# Side-chain replacements in a minibinder against a HypC-family chaperone

The target is a HypC/HybG/HupF family hydrogenase formation chaperone from Mailhella sp.: MCLAVPARISFVDPDGKARIQTGGADASMEISTILLPEPPRVGDFVIVHAGFALRVLDPQEAEESLKIFRQIAELPIDGNGSDAVHG

The starting design is a 91-residue helical minibinder: SSALIDAFKDIIRTLKKKFDRNGKLSDAEREGAYGLKEIIVDVLEEAESDDDPDFTDDDKKLLREMIKGITDVLKDPNEDNFDRLADIADQ

A model of the two together, with the target as the first chain:
Amino acid sequence: MCLAVPARISFVDPDGKARIQTGGADASMEISTILLPEPPRVGDFVIVHAGFALRVLDPQEAEESLKIFRQIAELPIDGNGSDAVHG
Amino acid sequence: SSALIDAFKDIIRTLKKKFDRNGKLSDAEREGAYGLKEIIVDVLEEAESDDDPDFTDDDKKLLREMIKGITDVLKDPNEDNFDRLADIADQ
Repeated sequence: MCLAVPARISFVDPDGKARIQTGGADASMEISTILLPEPPRVGDFVIVHAGFALRVLDPQEAEESLKIFRQIAELPIDGNGSDAVHG
Repeated sequence: SSALIDAFKDIIRTLKKKFDRNGKLSDAEREGAYGLKEIIVDVLEEAESDDDPDFTDDDKKLLREMIKGITDVLKDPNEDNFDRLADIADQ
């Protein structure tokens, strides 16, 4: 399974946990940050797999991923075979 | 791919540092190690199934070694097993 689109940290809990935004609703999902070398900060973008944050994207990586996402969201869904950078 | 494998190496080093600090793994750290193992298994299965050119035979061998090393640590989290796992990450 490929890694998913980067997720934005919305809240940092104690004890190696955080929450990510899961969509346009106010839905959030708890993930483990125990695998990261240090806790993330609110607003960080992370790569998540199987409920664990694997890596925090640097600002340039996050910006690039967001640009790609905005471009995809502007197009009709009639040719998106995209499996682009799954950051 | 080197970026993903580098991420796995960094995570392994983090687990090693936590073990070295405490002499054991907490329940959360054991859960994390198990989760990492599952992630690497998924990546390896996908790489082998798709004949993914981003993963060389050496990459797949390294992934298998990581899975084995993490499995050993999960069975018995001791200094020797963590040293072996860290050596795998330093390849």

The site is largely hydrophobic and spans target loops and strands. From binder helix 1, Ile11 rests on target Leu35 and Leu54, Thr14 meets target Pro37, and Lys18 hydrogen-bonds to the backbone of target Ile34. From helix 2, Glu29 lies against target Ile34, Ile39 covers target His49 and Leu54, Asp42 hydrogen-bonds to that histidine, and Glu46 reaches target Met1.

All structures and binding changes here are computed predictions, not experimental observations. Each mutant is compared with the baseline, the best design so far.

## 1. Ile39Asn

Ile39Asn is predicted to destabilize the complex and is dropped. Isoleucine sits against target His49 and Leu54, whereas the mutant cannot be placed reliably. An amide may fit poorly there, though no new contacts are available to confirm it.

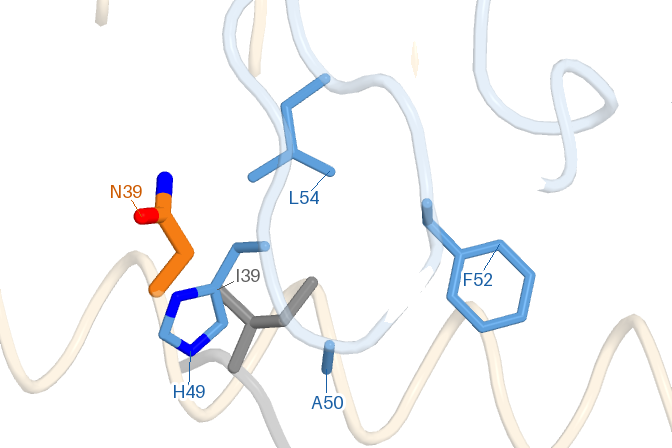
Ile39Asn, with the old side chain in gray, the new one in orange, and target His49, Ala50, Phe52 and Leu54 in blue. In every panel, a dashed line is a polar contact in that particular model; the text counts only contacts that most of the models share.

## 2. Thr14Trp + Glu31Trp

Thr14Trp + Glu31Trp is predicted to be damaging, so the baseline stays. Binder Thr14 contacts target Pro37, while binder Glu31 only grazes target Phe52. With both tryptophans, no dependable binding mode emerges. Crowding is plausible, but either ring could be responsible.

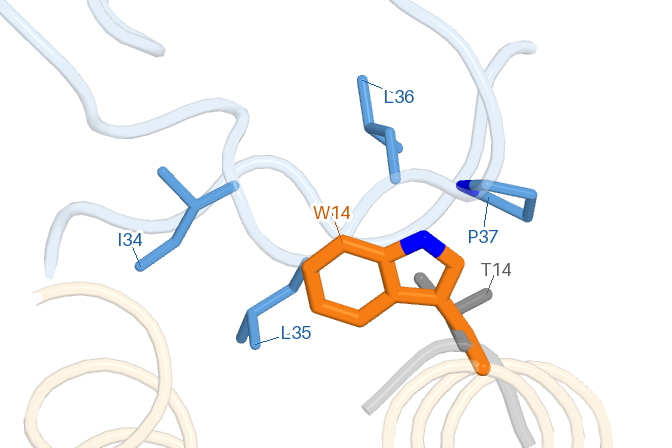
Thr14Trp beside target Ile34, Leu35, Leu36 and Pro37.

## 3. Lys18Leu + Glu46Lys

Lys18Leu + Glu46Lys is predicted to destabilize the complex and is discarded. The original side chains hydrogen-bond to the target backbone at Ile34 and Met1, respectively. Leucine's side chain cannot make such a bond, and lysine turns an acceptor into a donor. Either could matter, but the mutant's placement is uncertain.

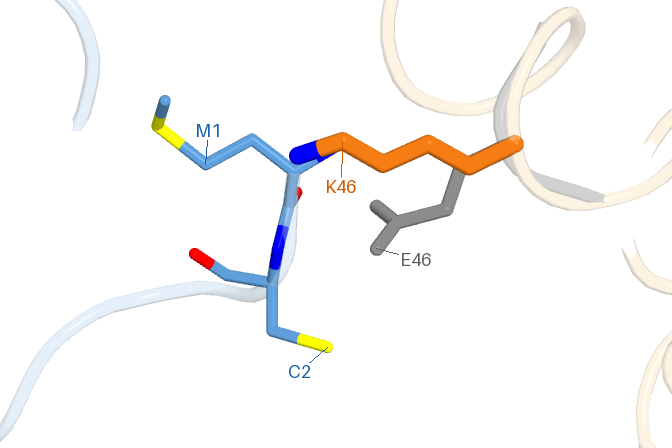
Glu46Lys near target Met1 and Cys2, with the mutant laid onto the earlier design's pose.

## 4. Ile39Thr

Ile39Thr is predicted to be tolerated, with no gain to carry forward. Threonine keeps the contacts with target His49 and Leu54, perhaps because it is branched like isoleucine. Binder Lys18 loses its hydrogen bond to target Ile34 at no evident net cost.

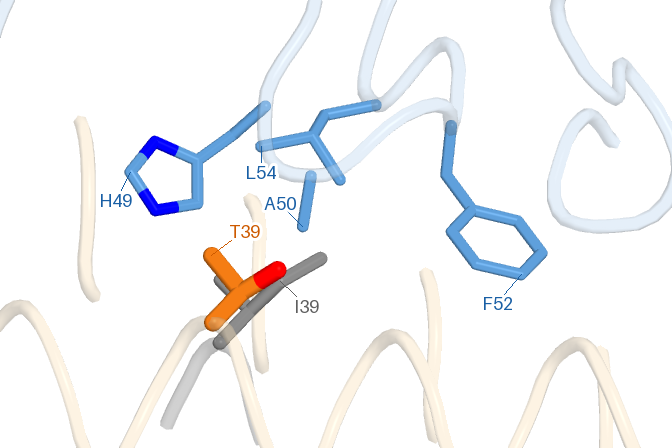
Ile39Thr with target His49, Ala50, Phe52 and Leu54.

## 5. Ile39Ser

Ile39Ser leaves predicted stability about the same, and isoleucine stays. Serine touches target His49 but no longer Leu54. Binder Asp42 now also presses against that histidine, while target Ile34 loses its bond to binder Lys18 and its contact with binder Glu29. Since serine and threonine are both accepted, polarity alone cannot explain the asparagine result, and shape may matter more.

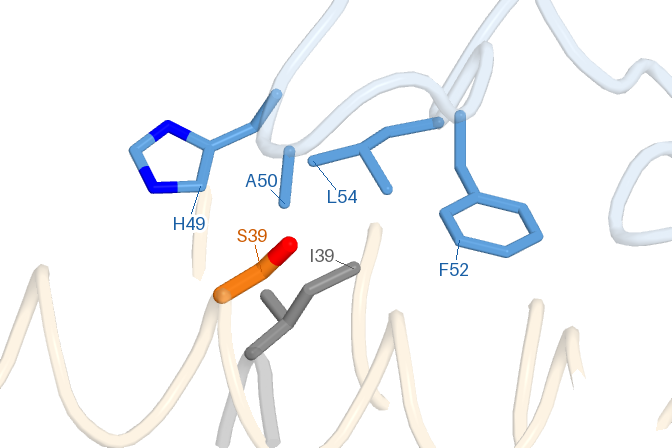
Ile39Ser with target His49, Ala50, Phe52 and Leu54.

## 6. Asp42Leu

Asp42Leu is predicted to be damaging and is not kept. Aspartate hydrogen-bonds to target His49, which a leucine side chain cannot do. Losing that polar partner is a reasonable explanation, although the mutant yields no trustworthy complex to inspect.

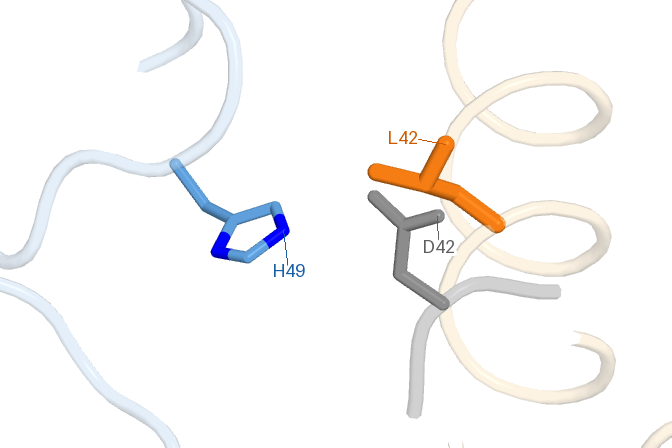
Asp42Leu next to target His49.

## 7. Ala3Tyr + Phe55Tyr

Ala3Tyr + Phe55Tyr is predicted to stabilize the complex and becomes the baseline. Near the start of binder helix 1, Ala3 has no lasting contact, but tyrosine reaches target Ile47 on a strand. Binder Ile39 also picks up target Phe52. Binder position 55, in a loop, stays off the interface with either ring. The contacts point toward Tyr3, though neither replacement is tested alone.

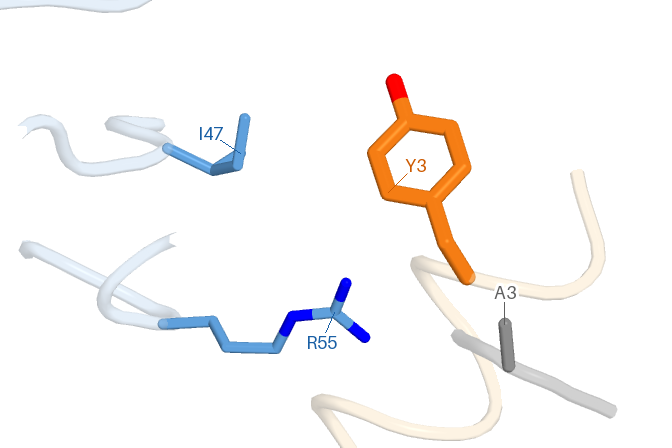
Ala3Tyr with target Ile47 and Arg55.

## 8. Leu36Thr

With Leu36Thr, the complex is predicted to be destabilized, so leucine remains. This helix 2 residue only brushes target Leu35, and the mutant has no well-defined docking position. So light a contact explains little. Threonine, being smaller and less favorable in helices, might disturb the binder itself.

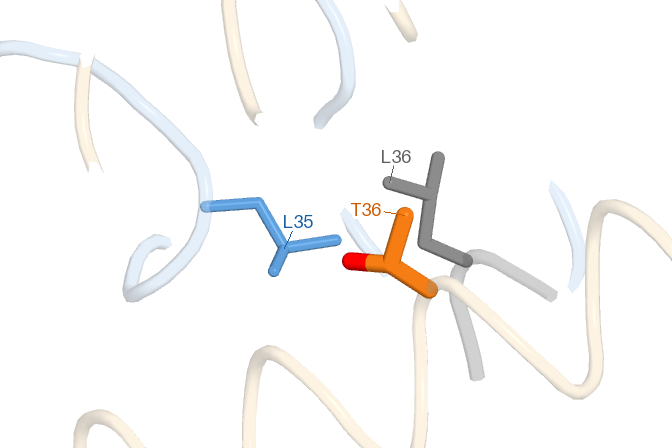
Binder Leu36Thr beside target Leu35.

## 9. Ile11Asn

Ile11Asn is predicted to stabilize the complex greatly and is carried forward. Asparagine keeps isoleucine's contacts with target Leu35 and Leu54 and adds hydrogen bonds to their backbones. Binder Thr14 and Leu15 also settle against target Leu35, while binder Lys18 trades its hydrogen bond to target Ile34 for packing.

Even hydrophobic residues have polar backbone groups. The likely advantage is that a short amide, able to donate and accept hydrogen bonds, satisfies groups that isoleucine can only cover.

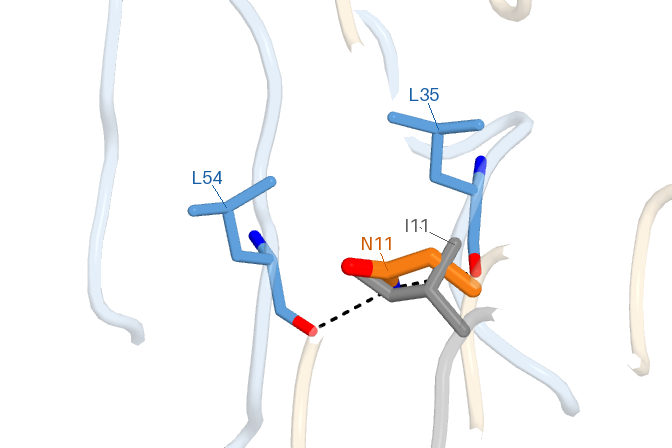
Ile11Asn with target Leu35 and Leu54.

## 10. Thr14Glu + Glu31Asp

Thr14Glu + Glu31Asp is predicted to be severely damaging and is rejected. Binder Thr14 nestles against target Leu35, Leu36 and Pro37, and glutamate loses the Leu35 contact. Binder position 31 skims target Phe52 both before and after. A charge beside the nonpolar loop may be costly, but the two effects are not separated.

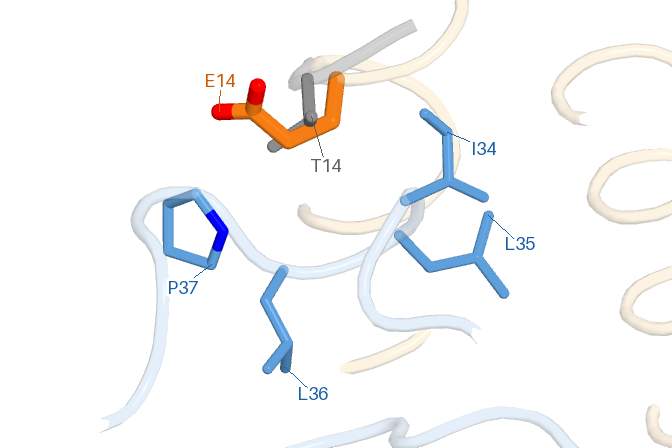
Thr14Glu beside target Ile34, Leu35, Leu36 and Pro37.

## 11. Leu4Met + Ala7Ile + Ala28Lys

Leu4Met + Ala7Ile + Ala28Lys is predicted to be advantageous, and all three enter the baseline. In binder helix 1, Leu4 hardly reaches target Leu54, whereas methionine lies against target Met1. Binder Ile7 keeps alanine's contact with target Arg55 and adds Leu54.

In binder helix 2, Ala28 makes only glancing contact with target Ile34, while the longer lysine reaches target Asp15 and hydrogen-bonds to its backbone. Each replacement gains a contact, so any or all may contribute.

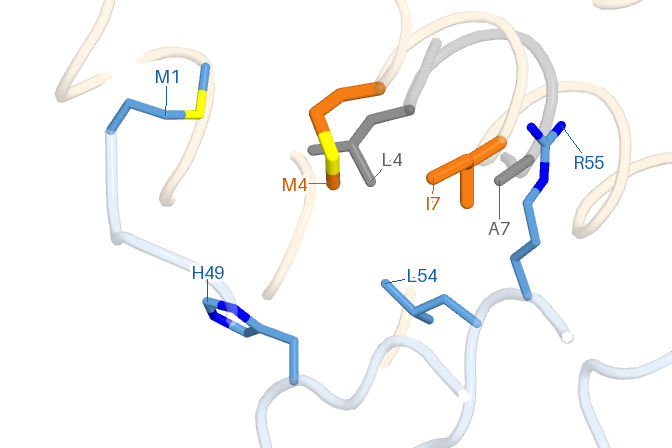
Ala7Ile + Leu4Met with target Met1, His49, Leu54 and Arg55.

## 12. Thr14Phe + Gly32Met

A large destabilization is predicted for Thr14Phe + Gly32Met, which is dropped. Binder Thr14 already fits against target Leu35, Leu36 and Pro37, and binder Gly32 lies just within reach of target Ile34, Leu35 and Phe52. The mutant cannot be docked convincingly. Extra bulk at either position could hold the helices away from the target.

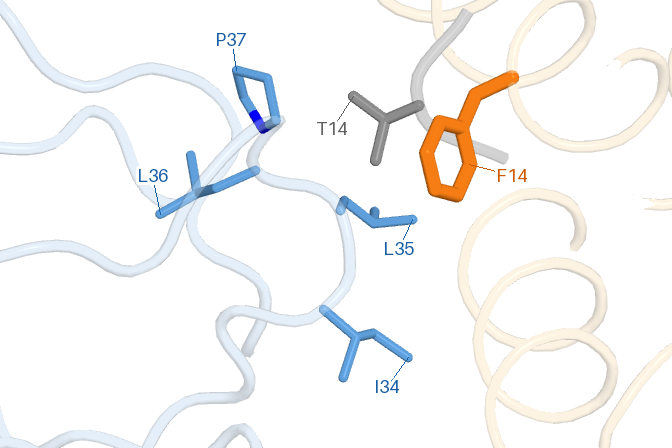
Thr14Phe beside target Ile34, Leu35, Leu36 and Pro37.

## 13. Gly35Ile + Tyr55Phe

Gly35Ile + Tyr55Phe is predicted to be strongly damaging, leaving the baseline in place. In helix 2, isoleucine turns glycine's faint contact with target Phe52 into real packing. However, target Leu35 loses its hydrogen bond and packing with binder Asn11, as well as its contact with binder Leu15. Binder position 55 remains off the interface. The likeliest reading is that isoleucine acts as a wedge, gaining a local contact at the expense of more valuable ones.

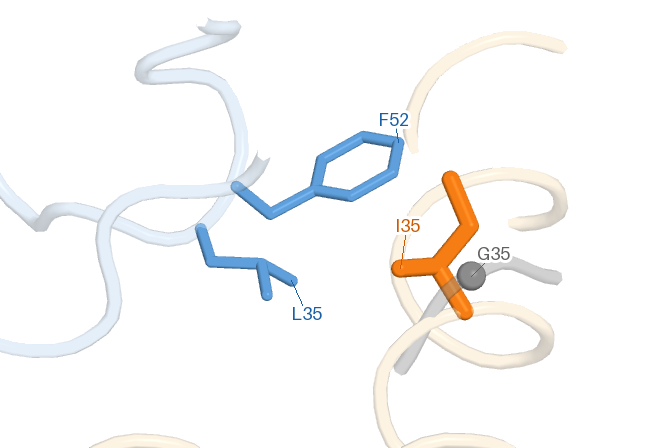
Binder Gly35Ile with target Leu35 and Phe52.

## 14. Ile7Asp + Thr14Gln + Leu36Met

Ile7Asp + Thr14Gln + Leu36Met is predicted to destabilize the complex sharply and is discarded. In the baseline, Ile7 covers target Leu54 and Arg55, Thr14 meets the target loop from Leu35 to Pro37, and binder Leu36 now rests on target Leu35. The mutant has no reliable arrangement. Lost hydrophobic surface at position 7 or a poorer fit at the others could account for it.

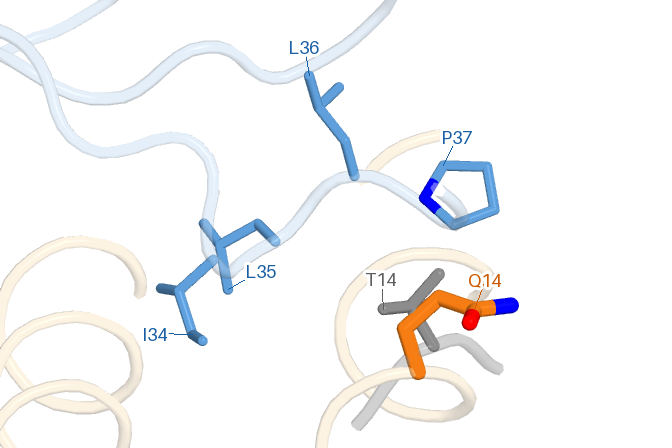
Thr14Gln beside target Ile34, Leu35, Leu36 and Pro37.

## 15. Asp50Pro + Glu65Gln + Lys68Ala

Asp50Pro + Glu65Gln + Lys68Ala is predicted to be tolerated but is not adopted. Binder position 50 in helix 2 and positions 65 and 68 in helix 3 make no persistent target contact before or after, which fits the neutral result.

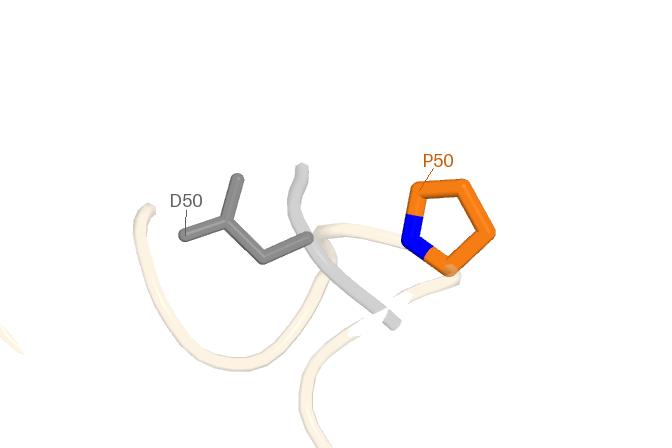
Asp50Pro, with the old binder laid onto the new pose and no target residue close enough to draw.

## 16. Ile5Val + Ser49Arg

Ile5Val + Ser49Arg makes essentially no predicted difference, and the baseline stands. Neither binder position, in helix 1 and helix 2 respectively, engages the target steadily with its old or new side chain.

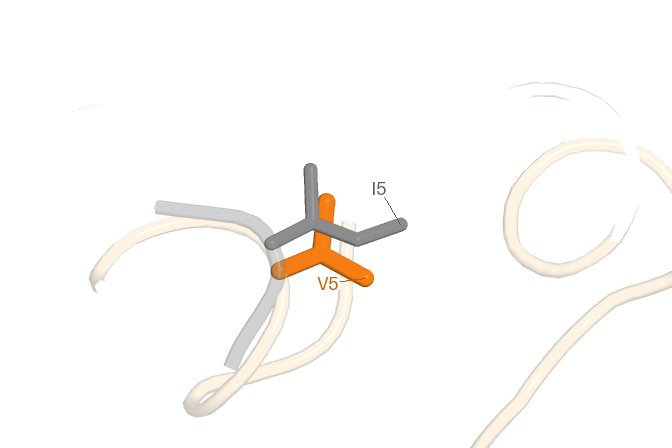
Ile5Val, with no target residue near enough to show.

## The resulting design and what the target favors

The best design carries Ala3Tyr + Leu4Met + Ala7Ile + Ile11Asn + Ala28Lys + Phe55Tyr and is predicted to form a far more stable complex than the start, with a confidently modelled interface: SSYMIDIFKDNIRTLKKKFDRNGKLSDKEREGAYGLKEIIVDVLEEAESDDDPDYTDDDKKLLREMIKGITDVLKDPNEDNFDRLADIADQ

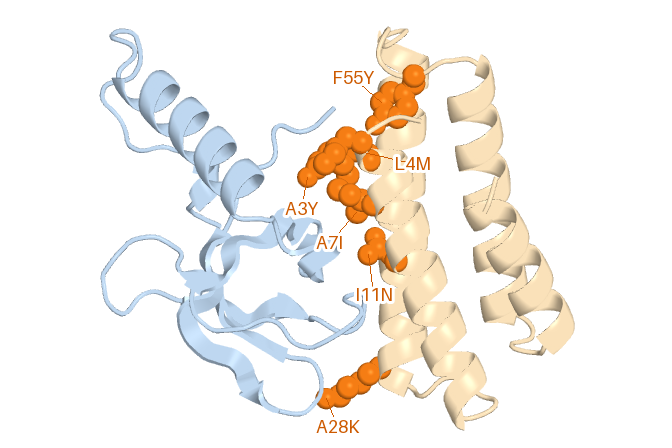
The whole final complex, with the target in pale blue, the binder in pale orange and the side chains that differ from the start as orange spheres.

The predictions favor a binder that covers the target's hydrophobic side chains while hydrogen-bonding to its backbone. The clearest case is binder Asn11, whose small amide bonds to target Leu35 and Leu54 and provides the only gain traced to a single replacement. Around it, binder Thr14, Leu15 and Leu36 enclose target Leu35, and the long side chains of binder Lys18 and Glu29 flank target Ile34.

Farther out, the favored design places nonpolar Met4 on target Met1 and Ile7 on target Leu54 and Arg55. Its Asp10 forms a salt bridge with that arginine, and its Lys28 bonds to the backbone of target Asp15. Binder Ile39 spans target His49, Ala50, Phe52 and Leu54, although in the starting design this position also accepts threonine or serine.

The predictions argue against binder Asn39, Thr36 and Leu42. They also favor keeping the compact threonine at 14 and the glycines at 32 and 35, with the caveat that larger residues there appear only alongside other replacements. Added bulk looks useful where it reaches uncovered target surface, and risky where it could disturb the fit around target Leu35.